# Minibinder variants against SpoIIAA-like

The target was a SpoIIAA-like protein from Maricaulis, possibly a single domain of it.

Target sequence: MRTYSTSEFEIRIDNGLLEMRSEGPRVSKSGSDGERAFNSLLRSESIRLAAFDIRAADFNFSKVELETRIRYIGRQCRGMPLAFIGRGDQQDQLRTALQVIDKMDGVARAFRSREQALAWLRAQRP

Starting binder: MSEKARQFMMRYLRGEYADTSARIRSLRKAIKKNKGLTRDALEEELEYHLERLEFVIDEYRALL

Predicted complex (target, then binder):
Amino acid sequence: MRTYSTSEFEIRIDNGLLEMRSEGPRVSKSGSDGERAFNSLLRSESIRLAAFDIRAADFNFSKVELETRIRYIGRQCRGMPLAFIGRGDQQDQLRTALQVIDKMDGVARAFRSREQALAWLRAQRP
Amino acid sequence: MSEKARQFMMRYLRGEYADTSARIRSLRKAIKKNKGLTRDALEEELEYHLERLEFVIDEYRALL
């Protein structure tokens, strides 16, 4: 298992599963270091499954900005089952993420629990 | 998509394009001044921003 972290995010990789946890207040332009690290690891590792944990983050995005960010994630993770992990008060963001990935013909599911998200992702392996 | 949402997205993408382009220009200048591992790291960052710019362009074209 590998871990890459900053004050704004933590990335864990274990057996082709990438887990990205975002922390703190987030704006659409202030997260570029995390996005760069995420993309670098996608290219340098054999990632097949991804989880995005937003429970410790506060996204200050318009719906359009969030949709664009999720389309970017979907493009970079094309062909990967995706899990989104969020709090109860983040259900609009989770719903938006699922709708965007679905429109891209991707596979995604939302969870309140990290453990349930990881169990689901592991079950998506062929 | 409503026309208001489309126009807002186009405005947002124009901002992303401008910011990314400025970062690319800055990185190209820095690359010329550096060698070795520092230059290698700058070139990796440049590659990331070039790919992000391609995404921004693709998103904008989809709205036209």

All structures and rankings here came from computed predictions, and no affinity was measured.

## 1. F55→L

The first candidate put leucine in place of binder F55, which lay on helix 2 against target T68, R71, Y72 and R75. It ranked far lower than the starting design. The model could not place the binder reliably, suggesting that leucine was a poor substitute for a broad aromatic ring among tyrosine and arginine side chains.

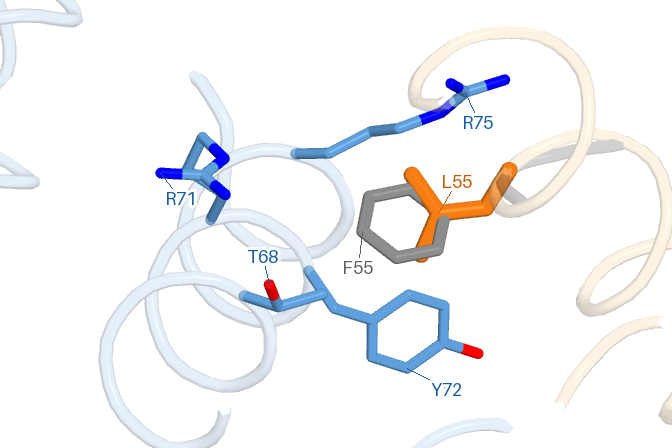
F55→L overlaid on the earlier design's pose, with the old side chain gray, the new one orange, and target T68, R71, Y72 and R75 blue. Only one of the repeated predictions is pictured each time, with dashes for its possible hydrogen bonds; the discussion ignores those that don't recur across predictions.

## 2. E54→Q

Binder E54, on helix 2, only grazed target R75. Swapping it for neutral glutamine left predicted affinity about the same. Q54 was equally marginal, so the charge probably mattered little, and binder E16 lost its packing on target K29 without evident cost.

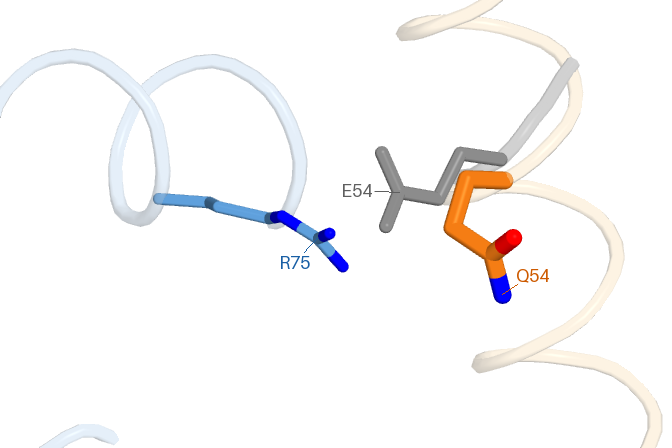
E54→Q beside target R75.

## 3. Y48→K

Lysine replaced binder Y48, a helix 2 residue that hydrogen-bonded to target E35 and rested against E35, R36 and N39. By the model, this candidate was far less likely to bind. No dependable pose emerged. Losing the ring and hydroxyl while adding positive charge near target R36 may have been responsible.

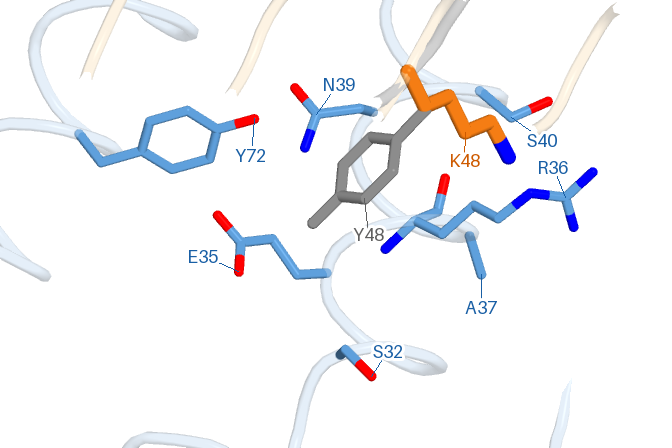
Y48→K overlaid on the earlier design's pose, with target residues including E35, R36 and N39.

## 4. R52→Y

Binder R52, on helix 2, formed a salt bridge with target E35 but sat close to the positive charge of target R69. With tyrosine there, predicted affinity was much higher, and the candidate became the running best.

Y52 nestled against target S30, R69 and Y72 and hydrogen-bonded to R69. New salt bridges also linked binder E16 to target K29 and R69, and binder E47 to target R43. Trading repulsion for aromatic packing probably outweighed the lost bridge to E35.

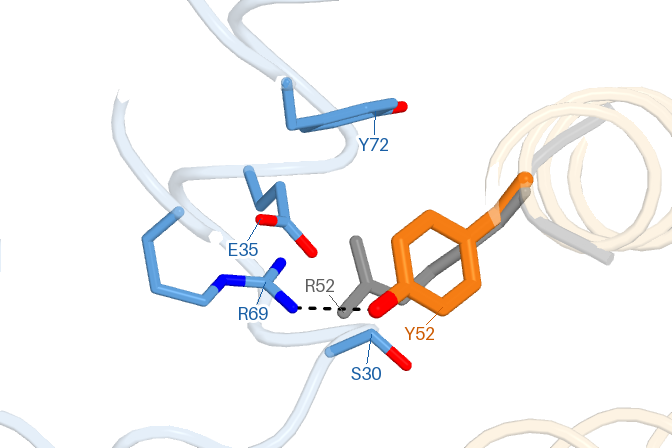
R52→Y among target S30, E35, R69 and Y72.

## 5. Y12→F

This mutation removed the hydroxyl of binder Y12, on helix 1, which contacted target S28, E65 and T68 and hydrogen-bonded to R69 and the S28 backbone. The candidate underperformed the running best in silico. F12 lay against target V64, E65 and T68 but made neither hydrogen bond, the likely cause of the drop. Binder F8 also lost contact with target S62 and E65, and binder E16 its bridge to target K29.

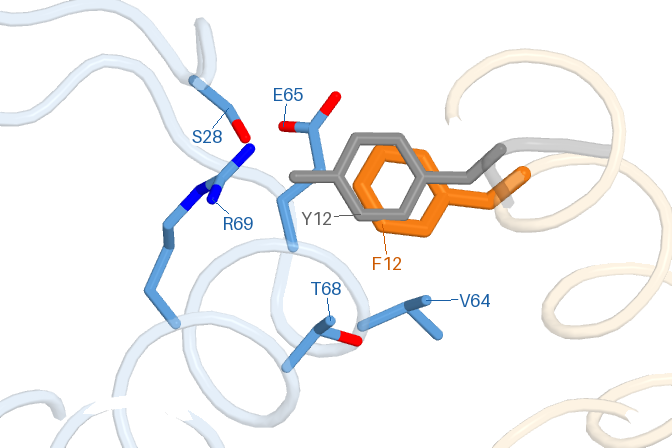
Y12→F with target S28, V64, E65, T68 and R69.

## 6. F8→E

Binder F8, which reached from helix 1 to target S62, V64 and E65, became glutamate. The candidate ranked higher and took over as the running best, carrying F8→E/R52→Y. E8 touched only V64, while binder M9 gained contact with target R71. These contacts did not clearly explain the improvement.

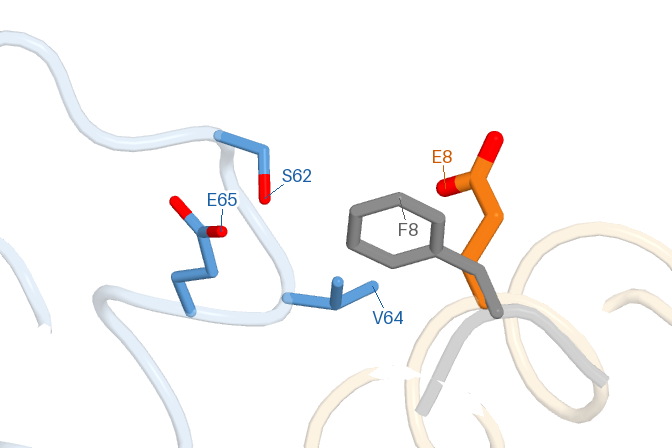
F8→E near target S62, V64 and E65.

## 7. M9→R

Arginine was substituted for binder M9, which leaned from helix 1 onto target V64 and R71. The mutation was predicted to impair binding severely. The model found no convincing arrangement of the complex, plausibly because a positive side chain suited neither the nonpolar valine nor the target's own arginine.

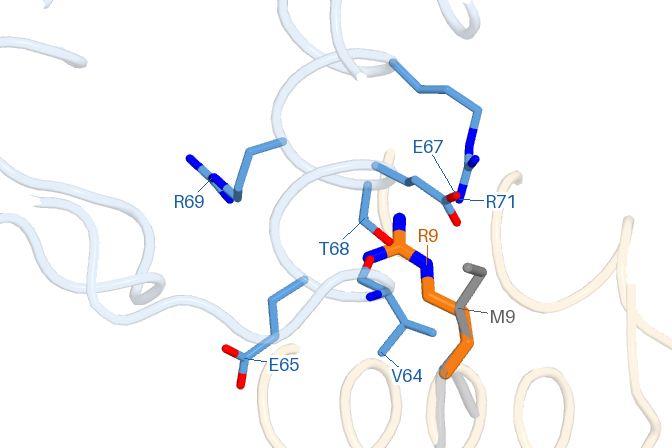
M9→R overlaid on the earlier design's pose, with target residues including V64, T68 and R71.

## 8. E59→Y

Binder E59, on helix 2, lay along target R71 and formed a salt bridge with it. A tyrosine in its place ranked about level with the running best and was not kept. Y59 retained the packing on R71, which may have compensated for the missing bridge, although several contacts elsewhere also shifted.

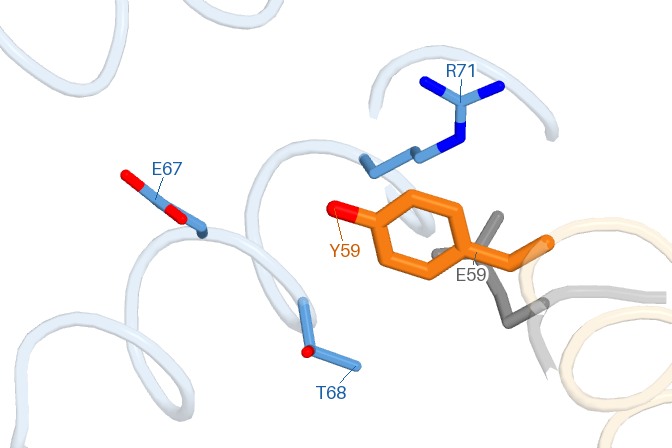
E59→Y with target E67, T68 and R71.

## 9. E59→K

The next candidate reversed the charge of binder E59, the salt-bridge partner of target R71. Predicted affinity was far lower. K59 still lay against R71, now bringing two positive charges together, and binder E16 lost its hydrogen bonds to target S30. Since neutral tyrosine had been tolerated, repulsion was a likelier cause than loss of the bridge alone.

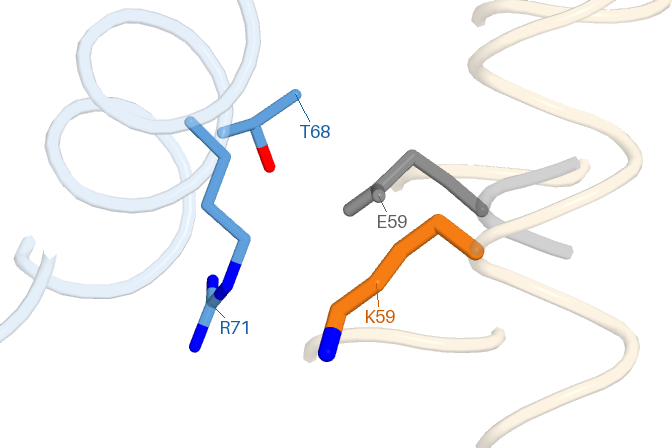
E59→K with target T68 and R71.

## 10. E47→D

In the running best, binder E47 on helix 2 only brushed target R43. Shortening it to aspartate made no appreciable difference in silico. D47 had no persistent target contact, consistent with a peripheral position.

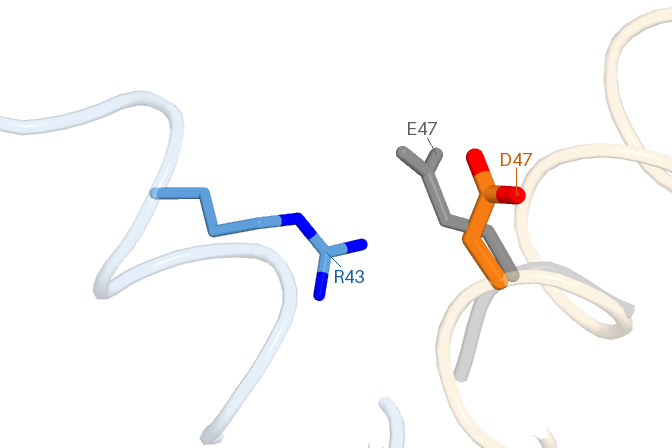
E47→D near target R43.

## 11. A30→S

Serine replaced binder A30, a helix 1 residue with no regular contact with the target. The ranking was essentially unchanged. The serine also stayed clear of the interface, which probably explained the tolerance.

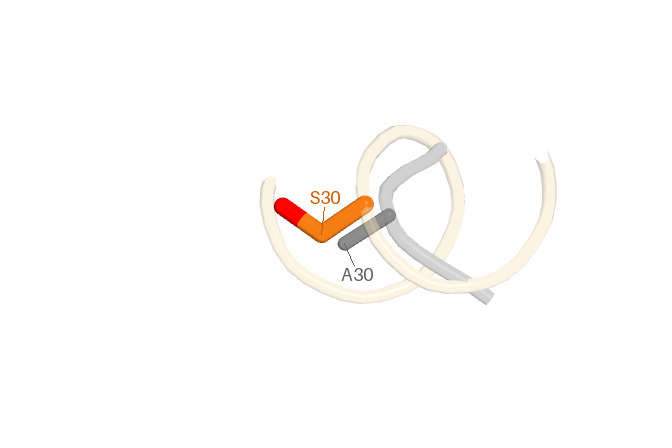
A30→S, with no target residue close enough to draw.

## 12. F55→S

Binder F55, whose ring spanned target T68, R71, Y72 and R75, was changed to a small, polar serine. This candidate underperformed in silico by a wide margin.

S55 reached only Y72. Binder D58 lost its salt bridge to target R75, and binder Y48 its contacts with target G31, though binder R23 gained hydrogen bonds to target S30. Together with the leucine result, this suggested that the site needed a large, flat side chain.

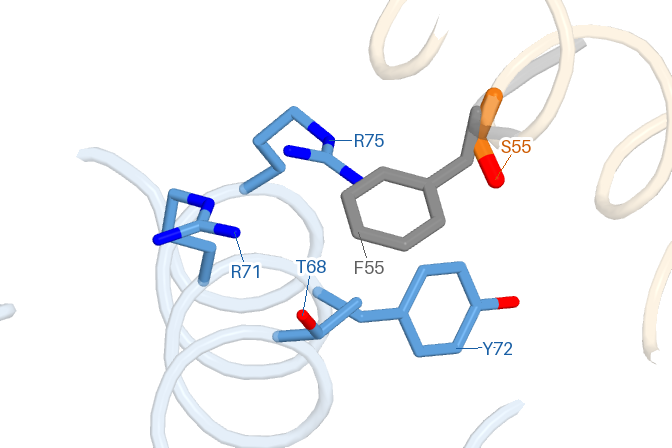
F55→S among target T68, R71, Y72 and R75.

## 13. E59→D

Binder E59, paired with target R71, was shortened to aspartate. By the model, the candidate was about as likely to bind as the running best. D59 preserved both packing and salt bridge, although binder E16 lost polar contacts with target K29 and S30. Avoiding positive charge seemed to matter more here than side-chain length.

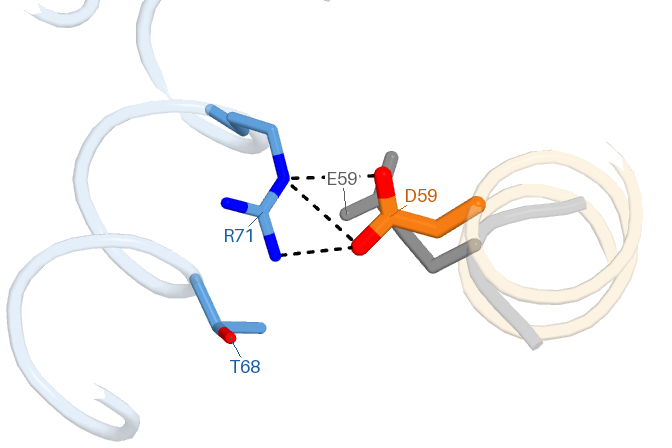
E59→D with target T68 and R71.

## 14. A5→K

Binder A5, on helix 1 and just within reach of target V64, became lysine. Predicted affinity hardly moved, and alanine stayed. K5 settled against V64 and formed a salt bridge with target E67, while binder M9 lost contact with target R71. These changes may have offset each other, or the bridge may have been too exposed to water to add much.

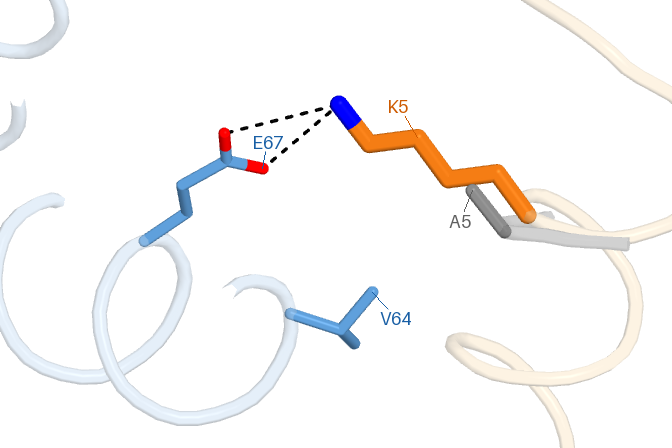
A5→K beside target V64 and E67.

## 15. E51→L

Leucine took the place of binder E51, which formed a salt bridge from helix 2 to target R43. The candidate roughly matched the running best in silico and was not adopted. L51 merely skimmed target R43 and Y72, so the bridge appeared dispensable. Elsewhere, the hydrogen bond from binder Y12 moved from the backbone of target S28 to its side chain.

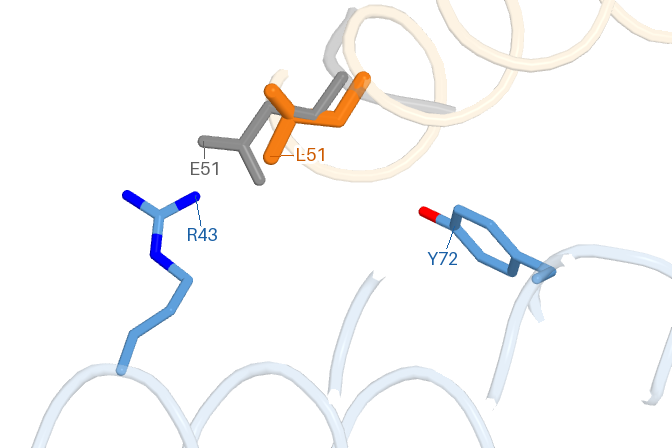
E51→L near target R43 and Y72.

## 16. E51→W

Binder E51, still bridged to target R43, was next changed to tryptophan. This candidate ranked lower. W51 rested against R43, while binder Y12 lost its hydrogen bond to target S28 and binder E16 its bridge to target K29. Leucine had removed the same charge without penalty, so the ring's bulk was the more likely problem.

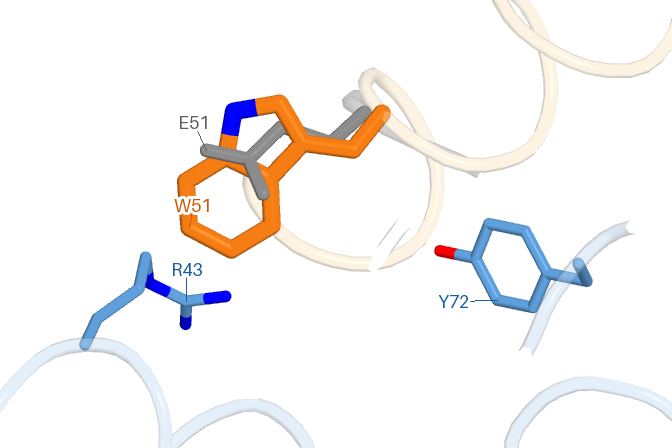
E51→W near target R43 and Y72.

## 17. D19→S

Binder D19, on helix 1, made a salt bridge with target K29. Mutating it to serine was predicted neither to improve nor to impair binding, and aspartate was retained. S19 hydrogen-bonded to K29, apparently an adequate substitute.

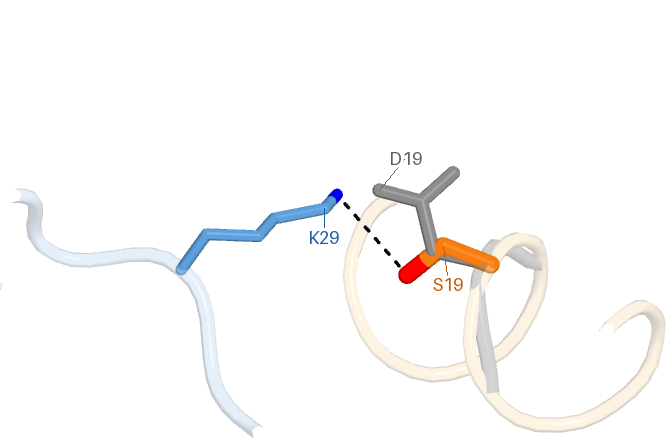
D19→S beside target K29.

## The best design and what the predictions favored

The overall best was candidate 6, F8→E/R52→Y, which ranked far higher than the start and had a confidently predicted interface.

Final sequence: MSEKARQEMMRYLRGEYADTSARIRSLRKAIKKNKGLTRDALEEELEYHLEYLEFVIDEYRALL

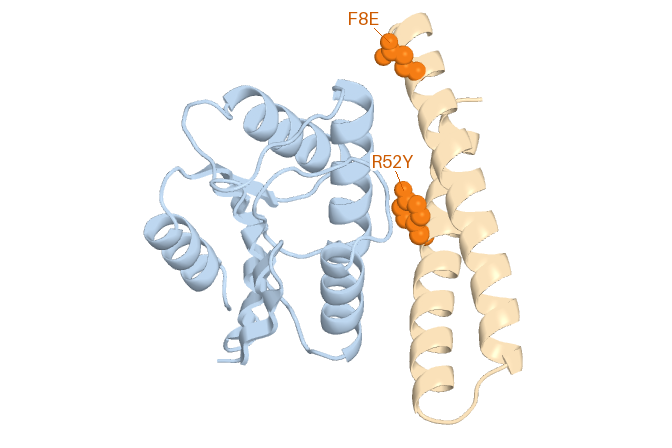
The whole final complex, with the target pale blue, the binder pale orange, and the side chains of F8→E/R52→Y as orange spheres.

The predictions favored an aromatic face on binder helix 2: Y48 against target E35, R36 and N39, Y52 against target R69 and Y72, and F55 among target T68, R71, Y72 and R75. On helix 1, they favored Y12 with its hydroxyl available to target S28, and uncharged M9 beside target V64 and R71. Glutamate outperformed phenylalanine at binder position 8, for unclear reasons.

Around this core, acidic binder residues met basic target residues: E16 and D19 at K29, E16 also at R69, E51 at R43, D58 at R75 and E59 at R71. The bridges from positions 19, 51 and 59 could each be given up for a suitable neutral residue at little predicted cost, while E16 and D58 were never varied.

The model disfavored positive side chains facing the target's arginines, at binder positions 9, 48, 52 and 59. It also disfavored smaller, nonaromatic residues at 55, loss of the hydroxyl at 12, and a bulky tryptophan at 51.